Antibody Fv mutations against sulfurtransferase TusE

This site on the sulfurtransferase TusE, from unclassified Bacteroidota, poses a mixed chemical problem. Nonpolar side chains on strands and a helix lie among acids, arginines and glycine-containing loops, so a binder must cover greasy surface while finding partners for charges of both signs and for exposed backbone.

Target sequence: MATIELGGKVFEIDGDGFLTDPAVWNDEVATLFAKADGIEEMNDKHWAIVRIIRNNFEEKGNAPMIRMICQETGLKLREIYELFPLGPARGACRVAGLPKPDGCV

Starting antibody Fv: VH: EVQLVESGGGVVQPGGSLRLSCVASGFTFSSSAINWVRQAPGKGLEWVAFVHIAIDFKYYAESVRGRFTISRDDSKNTVFLQMDSLRPEDTAIYYCAKEDDSRRKPAPTPYFDHWGQGTLVTVSS VL: QSALTQPASVSGSPGQSITISCTGTSSDLERYDYVSWYRQHPGEAPKAIIFDVSKRPSGISNRFSGSKFGNTASLTISGLQAEDEADYYCAAGAVFKEILFGGGTKVTVL

In silico complex, binder last:
Amino acid sequence: MATIELGGKVFEIDGDGFLTDPAVWNDEVATLFAKADGIEEMNDKHWAIVRIIRNNFEEKGNAPMIRMICQETGLKLREIYELFPLGPARGACRVAGLPKPDGCV
Amino acid sequence: EVQLVESGGGVVQPGGSLRLSCVASGFTFSSSAINWVRQAPGKGLEWVAFVHIAIDFKYYAESVRGRFTISRDDSKNTVFLQMDSLRPEDTAIYYCAKEDDSRRKPAPTPYFDHWGQGTLVTVSS
Amino acid sequence: QSALTQPASVSGSPGQSITISCTGTSSDLERYDYVSWYRQHPGEAPKAIIFDVSKRPSGISNRFSGSKFGNTASLTISGLQAEDEADYYCAAGAVFKEILFGGGTKVTVL
């Protein structure tokens, strides 16, 4: 368990940089985490992926399957990696404020 | 020309405090990340802490967490390292170093393309 | 003290190739996406010679190459020259992780 200071706020993260308390997440937090990932500005595709992941987590308690993300966005896996270079798990799920997932690819 | 100049080193007793400064020039400070790296006499490099200016992201090595605090004065392109509760094992040359900004990168990244000359901190009784 | 283990010293003759290893000990280097290598001559600040595992900064000779397999990163210096005599450090990083340095390797040119 570690803490980071980001955007003047303090967050608790696990050893891989995932939020330990998903309830602190909001769009502003997502933007800060994305910038720390090297994503200077989140575009509509970034947000579409993040919202799919976040909605699935809030409804079902886990990360969606990568196939669901691709199906709902119309994006191929390589396009997800172009948007989130660290991939759907370490990239998109972390930006979406999930705890460390086993199922997000 | 990129320059980083450390200052504020000196001799202090265990339990004492020092504040180091790192004055930066020759690059865009507001979008930069500045790291503190130390080297004990005759020993290897040890990462201490960093700050990413644009997102106010600060992170500290476990060995200094709770004792060292990074701050900045953006109007003077300066980063500070406040060192409290100093121990003999904190004795080192302290460098500030700039992360590469020529490409997209996560924070922090271990690629420091410019380093200062260092400032010596000695903690002894 | 260091989370990454390097050999204390490596030596070679001019023109030979040497390899310096950097192996995770208290930390698993497989969990780290980025590796840099630094050269330090006596009395000087370190200088980056490899970044992002295998890339060279501008102005760094192609005699320097880097790689990473599993829990070990490697720096190879081919065509060894007298000015290569220095201390060498690996460094590892990943987003939101502490940056780790290896303990350093003294390279001697015989």

All structures here are predicted, and binding outcomes are computed from them, not measured. Numbering is sequential along each chain and follows no antibody scheme. The starting design is the first baseline.

Mutant 1. Heavy-chain K58N changes a CDR-H2 lysine that lies against target Glu5 and shares a backbone hydrogen bond with it. Predicted binding versus the baseline: far weaker. The mutant cannot be placed reliably on the target. Asparagine offers the same backbone groups, so the lost length or positive charge probably matters.

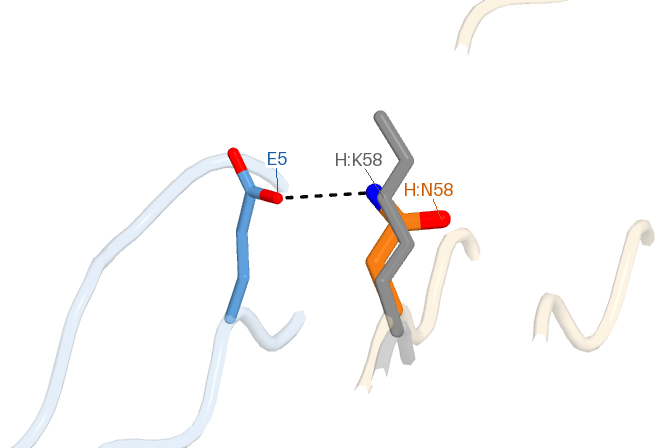
Heavy-chain K58N beside target Glu5, with the old side chain gray, the new one orange and the target blue. Here and below, any dashes link polar atoms that lie close in one sampled model; only those that persist from model to model count as bonds in the text.

Mutant 2. Light-chain F96V shrinks a CDR-L3 residue nestled among target Ile4, Gly17, Phe33, Ala36 and Arg94. The modelled interaction loses much of its strength against the baseline. No dependable binding geometry emerges. Valine is likely too small to span the surfaces that the ring covers.

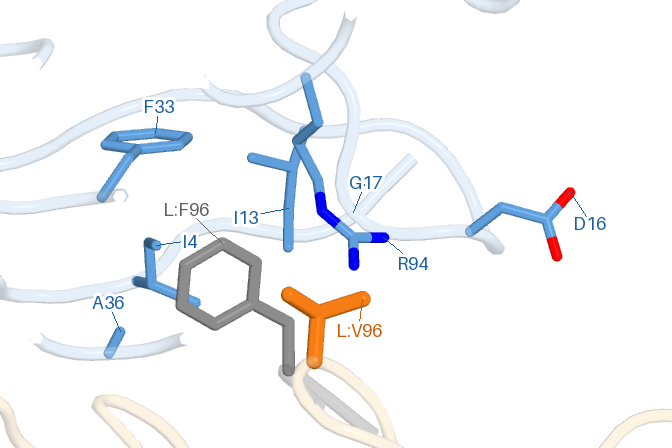
Light-chain F96V laid onto the baseline pose, with target Ile4, Gly17, Phe33, Ala36 and Arg94.

Mutant 3. Heavy-chain K58R puts another long base in place of the lysine beside target Glu5. Computed binding verdict: steady, and lysine stays. Arginine keeps the backbone hydrogen bond but not the packing. Together with the asparagine result, this suggests that a long, positive side chain suits the neighboring acid.

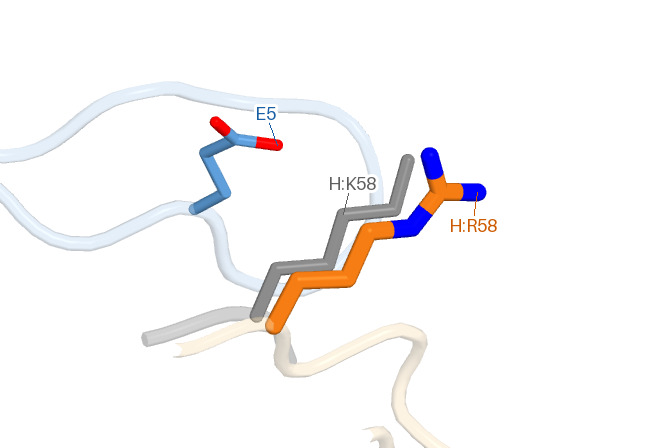
Heavy-chain K58R beside target Glu5.

Mutant 4. Light-chain D33G removes the CDR-L1 carboxylate that forms a salt bridge with target Arg90. Against the baseline, the mutant loses heavily on predicted affinity. Its position on the target is uncertain. Glycine has no charge to offer the arginine and may also loosen the loop.

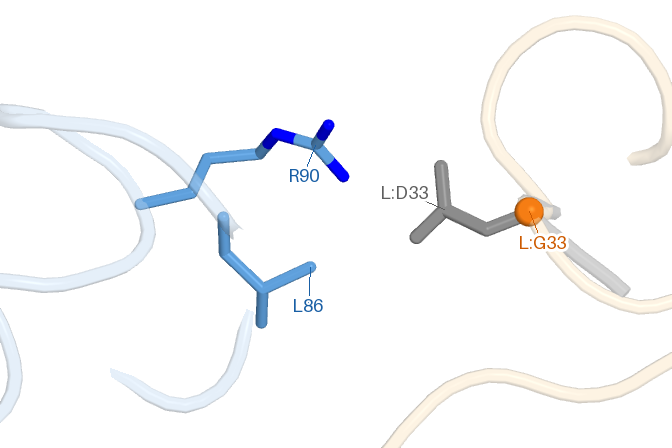
Light-chain D33G laid onto the baseline pose, with target Leu86 and Arg90.

Mutant 5. Heavy-chain F57Y adds a hydroxyl to the CDR-H2 ring resting on target Ile4 and Leu6. Expected binding versus the baseline: weaker. Tyrosine touches the same residues, so the contacts do not explain the drop. Drawing a hydroxyl out of water onto a nonpolar patch may be the cost.

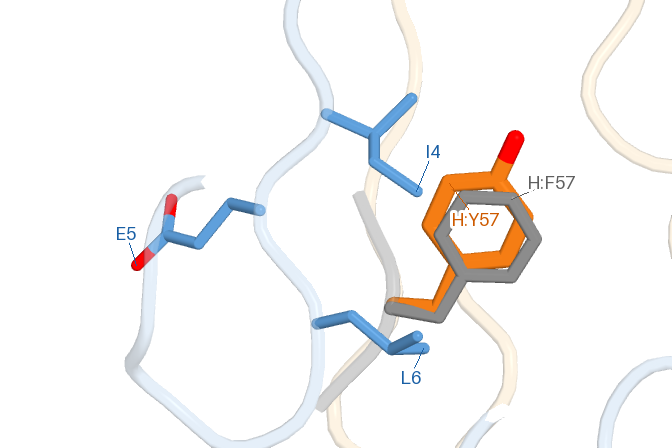
Heavy-chain F57Y with target Ile4, Glu5 and Leu6.

Mutant 6. Light-chain K97L replaces a CDR-L3 lysine that salt-bridges target Asp16 and hydrogen-bonds to the backbone of target Gly15. The predicted interaction weakens sharply against the baseline. The model yields no trustworthy arrangement of the complex. Leucine's side chain can make neither polar contact, which is the likely cause.

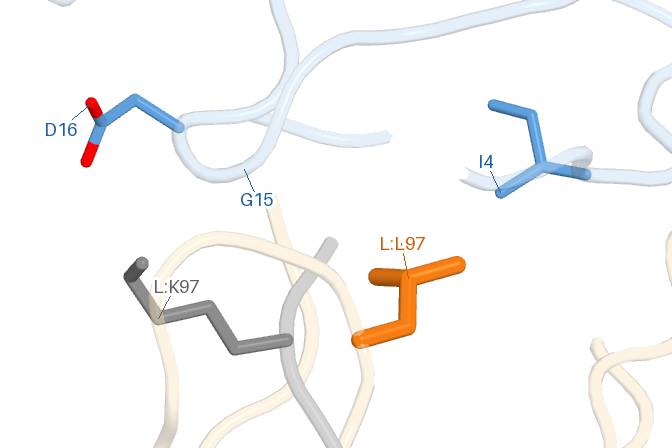
Light-chain K97L laid onto the baseline pose, with target Ile4, Gly15 and Asp16.

Mutant 7. Heavy-chain F57W enlarges the ring that covers target Ile4 and Leu6. Computed binding verdict: worsened. The placement is too uncertain to assign new contacts. Both tyrosine and tryptophan add bulk and a polar group, so this patch seems to prefer a plain phenyl ring.

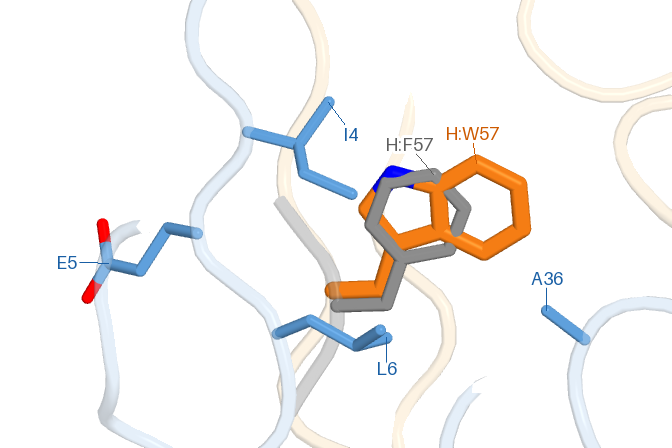
Heavy-chain F57W with target Ile4, Glu5, Leu6 and Ala36.

Mutant 8. Light-chain D33I swaps the aspartate paired with target Arg90 for a branched hydrocarbon. Against the baseline, it loses by a wide margin on modelled affinity. No reliable docking results. Since isoleucine fares like glycine, the missing charge is a better explanation than loop flexibility.

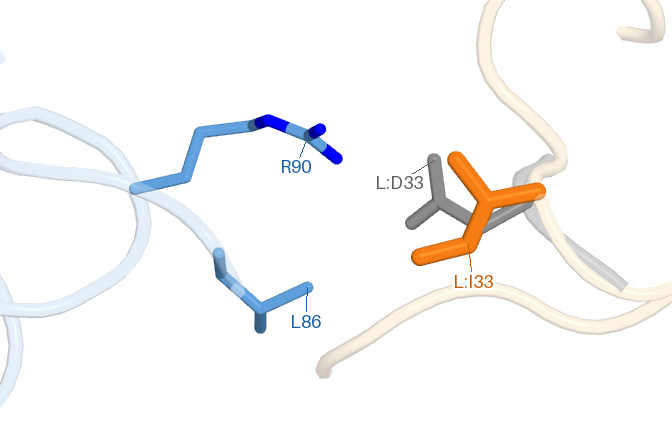
Light-chain D33I laid onto the baseline pose, with target Leu86 and Arg90.

Mutant 9. Heavy-chain Y59L replaces a CDR-H2 ring that leans on target Ile4. Predicted binding versus the baseline: about equivalent, and tyrosine stays. Leucine only grazes Ile4, which suggests that close packing from this position contributes little.

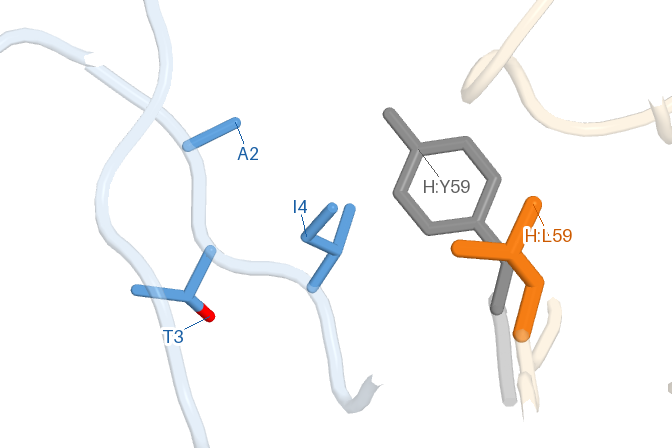
Heavy-chain Y59L with target Ala2, Thr3 and Ile4.

Mutant 10. Light-chain D33E lengthens the acid facing target Arg90. The modelled interaction keeps roughly the strength of the baseline, which retains aspartate. Glutamate makes the same salt bridge. Charge therefore appears to matter more here than exact reach.

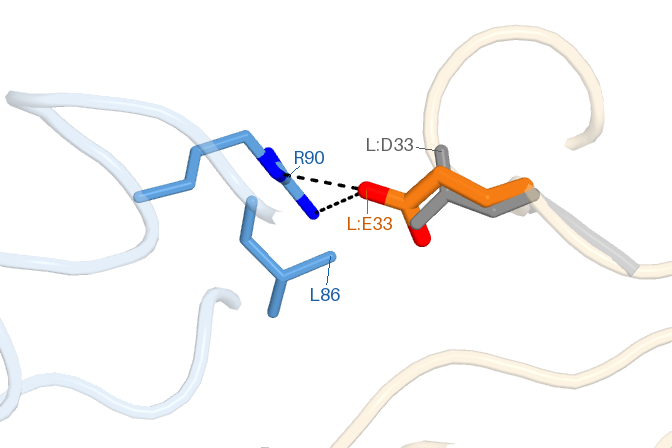
Light-chain D33E with target Leu86 and Arg90.

Mutant 11. Heavy-chain E99G removes a CDR-H3 acid that has no consistent contact with the target. Computed binding verdict: improved, and this mutant becomes the baseline. Glycine makes no lasting contact either, but CDR-H2 engages differently. Heavy-chain Asp56 gains a hydrogen bond to the target Gly8 backbone, heavy-chain Phe57 reaches target Ala36, and heavy-chain Ile55 leaves target Leu6. The benefit is presumably indirect, through loop shape or reduced negative charge near an acid-rich site.

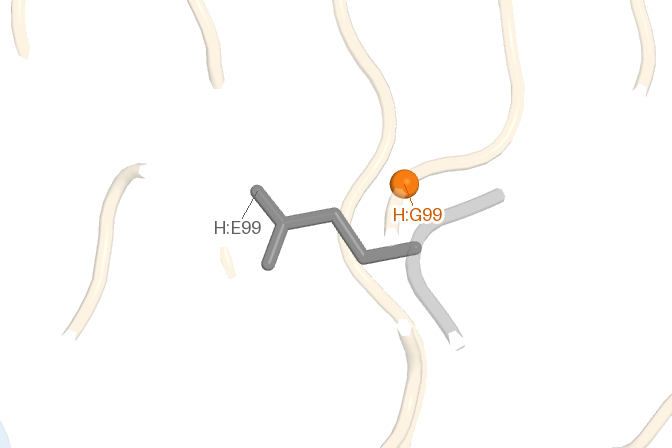
Heavy-chain E99G, with no target residue close enough to draw.

Mutant 12. Heavy-chain R103K changes a CDR-H3 arginine that just brushes target Gly38 and Glu40. Against the baseline, the mutant wins on predicted affinity and is carried forward. Lysine skims the same residues just as lightly, so the contacts leave the gain unexplained.

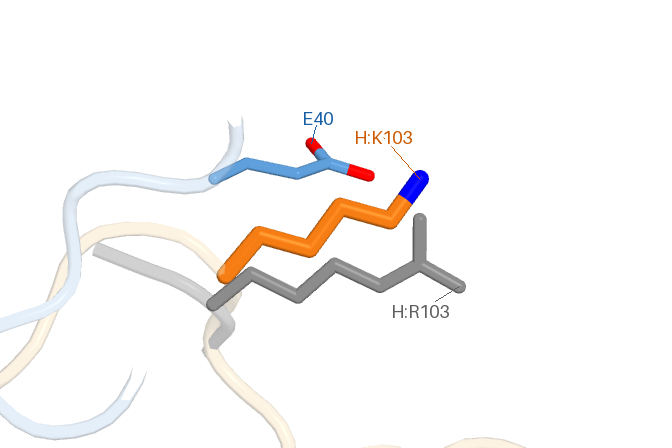
Heavy-chain R103K near target Glu40.

Mutant 13. Heavy-chain D56S alters the CDR-H2 aspartate whose backbone pairs with that of target Gly7 and whose side chain hydrogen-bonds to the target Gly8 backbone. Expected binding versus the baseline: far weaker. Serine keeps the Gly7 bond and sits against that residue, and light-chain Phe96 picks up target Leu6, but the Gly8 bond disappears. A short hydroxyl is probably a poor substitute for a carboxylate at this backbone amide.

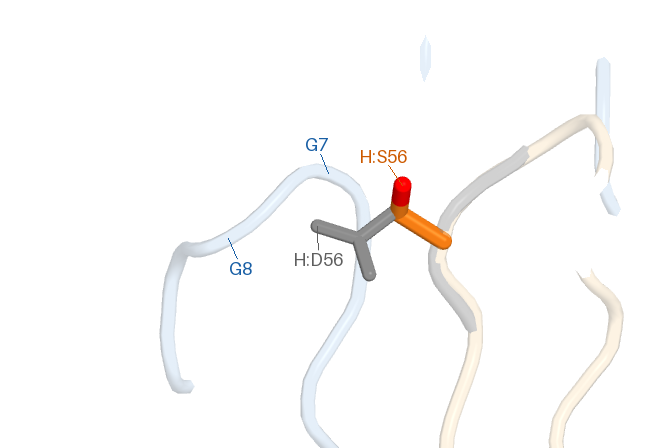
Heavy-chain D56S with target Gly7 and Gly8.

Mutant 14. Heavy-chain D56E, K103R and P108M come together with light-chain K97R. Beforehand, heavy-chain Asp56 bonds to target Gly7 and Gly8, heavy-chain Lys103 skims target Gly38 and Glu40, and heavy-chain Pro108 in CDR-H3 has no regular partner. Light-chain Lys97 engages target Gly15 and Asp16. The predicted interaction gains strength over the baseline, and all four mutations are carried forward. In the heavy chain, Glu56 keeps both hydrogen bonds and presses on target Gly7, Arg103 lies against target Glu40 in a salt bridge, Met108 has no persistent contact, and Ile55 regains target Leu6. In the light chain, Arg97 keeps the bridge to target Asp16 but drops the bond to target Gly15, while Val95 trades target Leu86 for Ala36. The new salt bridge may help, but no mutation can be credited alone, and lysine outdid arginine at heavy-chain position 103 as a single change.

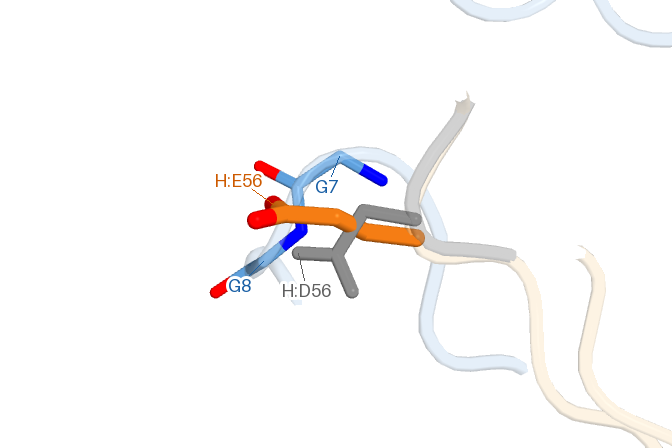
Heavy-chain D56E with target Gly7 and Gly8.

Mutant 15. Heavy-chain K105P replaces a CDR-H3 lysine in glancing contact with target Asp37 and Gly38. Computed binding verdict: greatly worsened. The new proline settles on target Asp37, while neighboring heavy-chain Pro106 loses its packing on target Asp37 and Leu86. Heavy-chain Ile55 also loses target Leu6, and light-chain Val95 returns to target Leu86. Proline's restricted backbone probably reshapes the loop and displaces its neighbor.

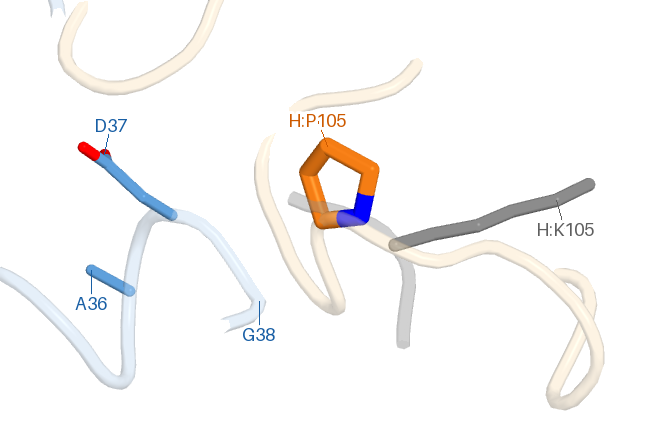
Heavy-chain K105P with target Ala36, Asp37 and Gly38.

Mutant 16. Heavy-chain P106G removes the CDR-H3 ring seated on target Asp37 and Leu86. Against the baseline, the mutant loses heavily on modelled affinity. Glycine makes only faint contact with target Ala36, Asp37 and Gly38. Proline at this position likely supplies both packing surface and useful stiffness.

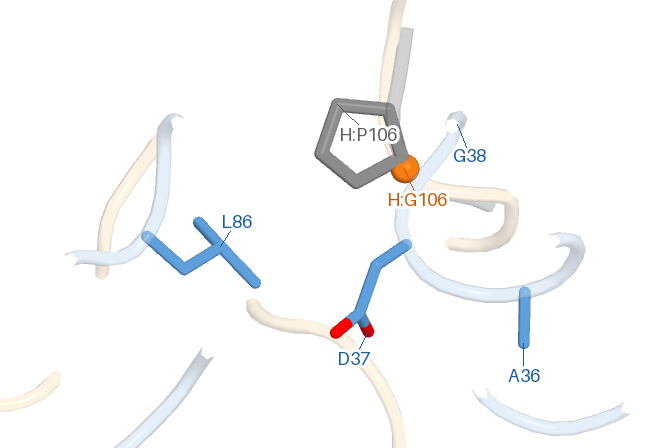
Heavy-chain P106G with target Ala36, Asp37, Gly38 and Leu86.

Mutant 17. Heavy-chain E56D, R103K and T109I are combined with light-chain V53D. Heavy-chain Glu56 holds target Gly7 and Gly8, and heavy-chain Arg103 pairs with target Glu40. Heavy-chain Thr109 in CDR-H3 and light-chain Val53 in CDR-L2 lack consistent target contacts. Predicted binding versus the baseline: weaker. Heavy-chain Asp56 preserves the glutamate's contacts, but none of the other new residues steadily touches the target. The bridge to target Glu40 is gone, and heavy-chain Pro106 loses target Leu86. These losses plausibly contribute, although the mutations cannot be separated.

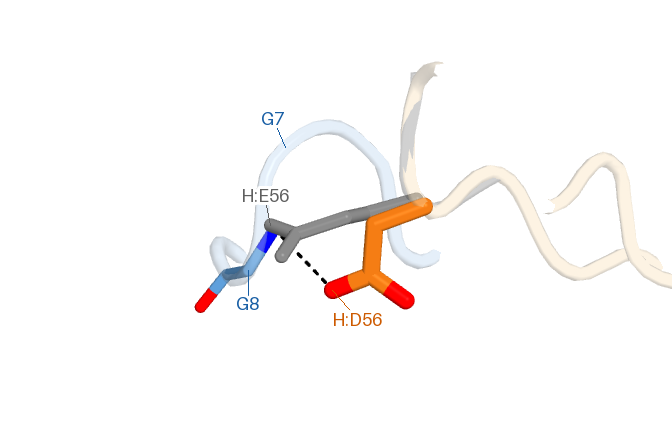
Heavy-chain E56D with target Gly7 and Gly8.

Mutant 18. Heavy-chain Y59F takes the hydroxyl off a ring that now rests on target Ala2 and Ile4. The modelled interaction keeps about the strength of the baseline, so tyrosine stays. Phenylalanine covers the same residues, suggesting that the hydroxyl is dispensable.

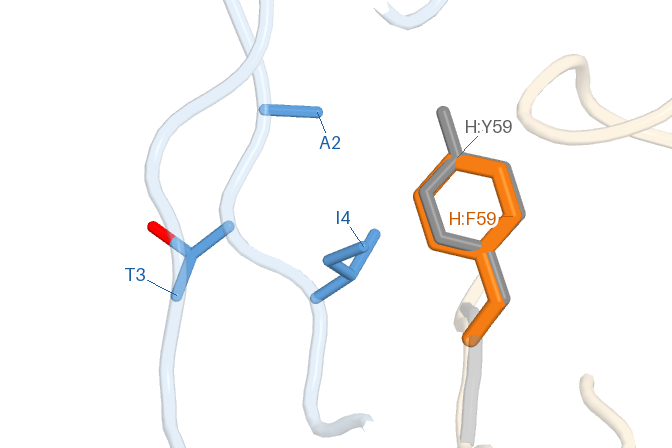
Heavy-chain Y59F with target Ala2, Thr3 and Ile4.

The best design overall is mutant 14, which has a confidently modelled interface and is predicted to bind far better than the start. It carries heavy-chain D56E, E99G and P108M and light-chain K97R, with heavy-chain position 103 back at its original arginine.

Final sequence: VH: EVQLVESGGGVVQPGGSLRLSCVASGFTFSSSAINWVRQAPGKGLEWVAFVHIAIEFKYYAESVRGRFTISRDDSKNTVFLQMDSLRPEDTAIYYCAKGDDSRRKPAMTPYFDHWGQGTLVTVSS VL: QSALTQPASVSGSPGQSITISCTGTSSDLERYDYVSWYRQHPGEAPKAIIFDVSKRPSGISNRFSGSKFGNTASLTISGLQAEDEADYYCAAGAVFREILFGGGTKVTVL

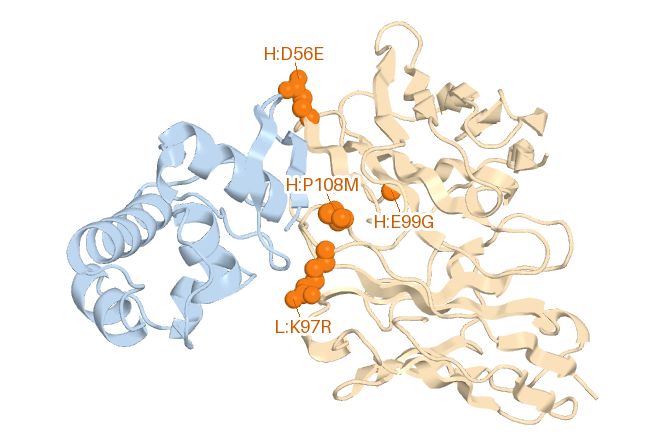
The whole final complex, with the target pale blue, the binder pale orange and side chains that differ from the start as orange spheres.

The predictions favor a nonpolar center ringed by matched charges. In the center, light-chain Phe96 spans target Ile4, Phe33, Ala36 and their neighbors, while heavy-chain Phe57 covers target Ile4, Leu6 and Ala36. Heavy-chain Pro106 adds packing on target Asp37 and Leu86. Backbone hydrogen bonds tie CDR-H2 to target Glu5 and Gly7, and heavy-chain Ala107 to target Ala36.

Around that center, the models favor an acid at light-chain 33 for target Arg90 and another at heavy-chain 56 for the target Gly8 backbone. They favor lysine or arginine at light-chain 97 for target Asp16 and at heavy-chain 58 for target Glu5. Glycine is preferred to glutamate at heavy-chain 99, heavy-chain 59 tolerates leucine or phenylalanine, and the better base at heavy-chain 103 may depend on the surrounding mutations. The predictions argue against neutralizing the charged anchors, shrinking light-chain Phe96, adding bulk or polarity to heavy-chain Phe57, introducing proline at heavy-chain 105 or replacing heavy-chain Pro106 with glycine.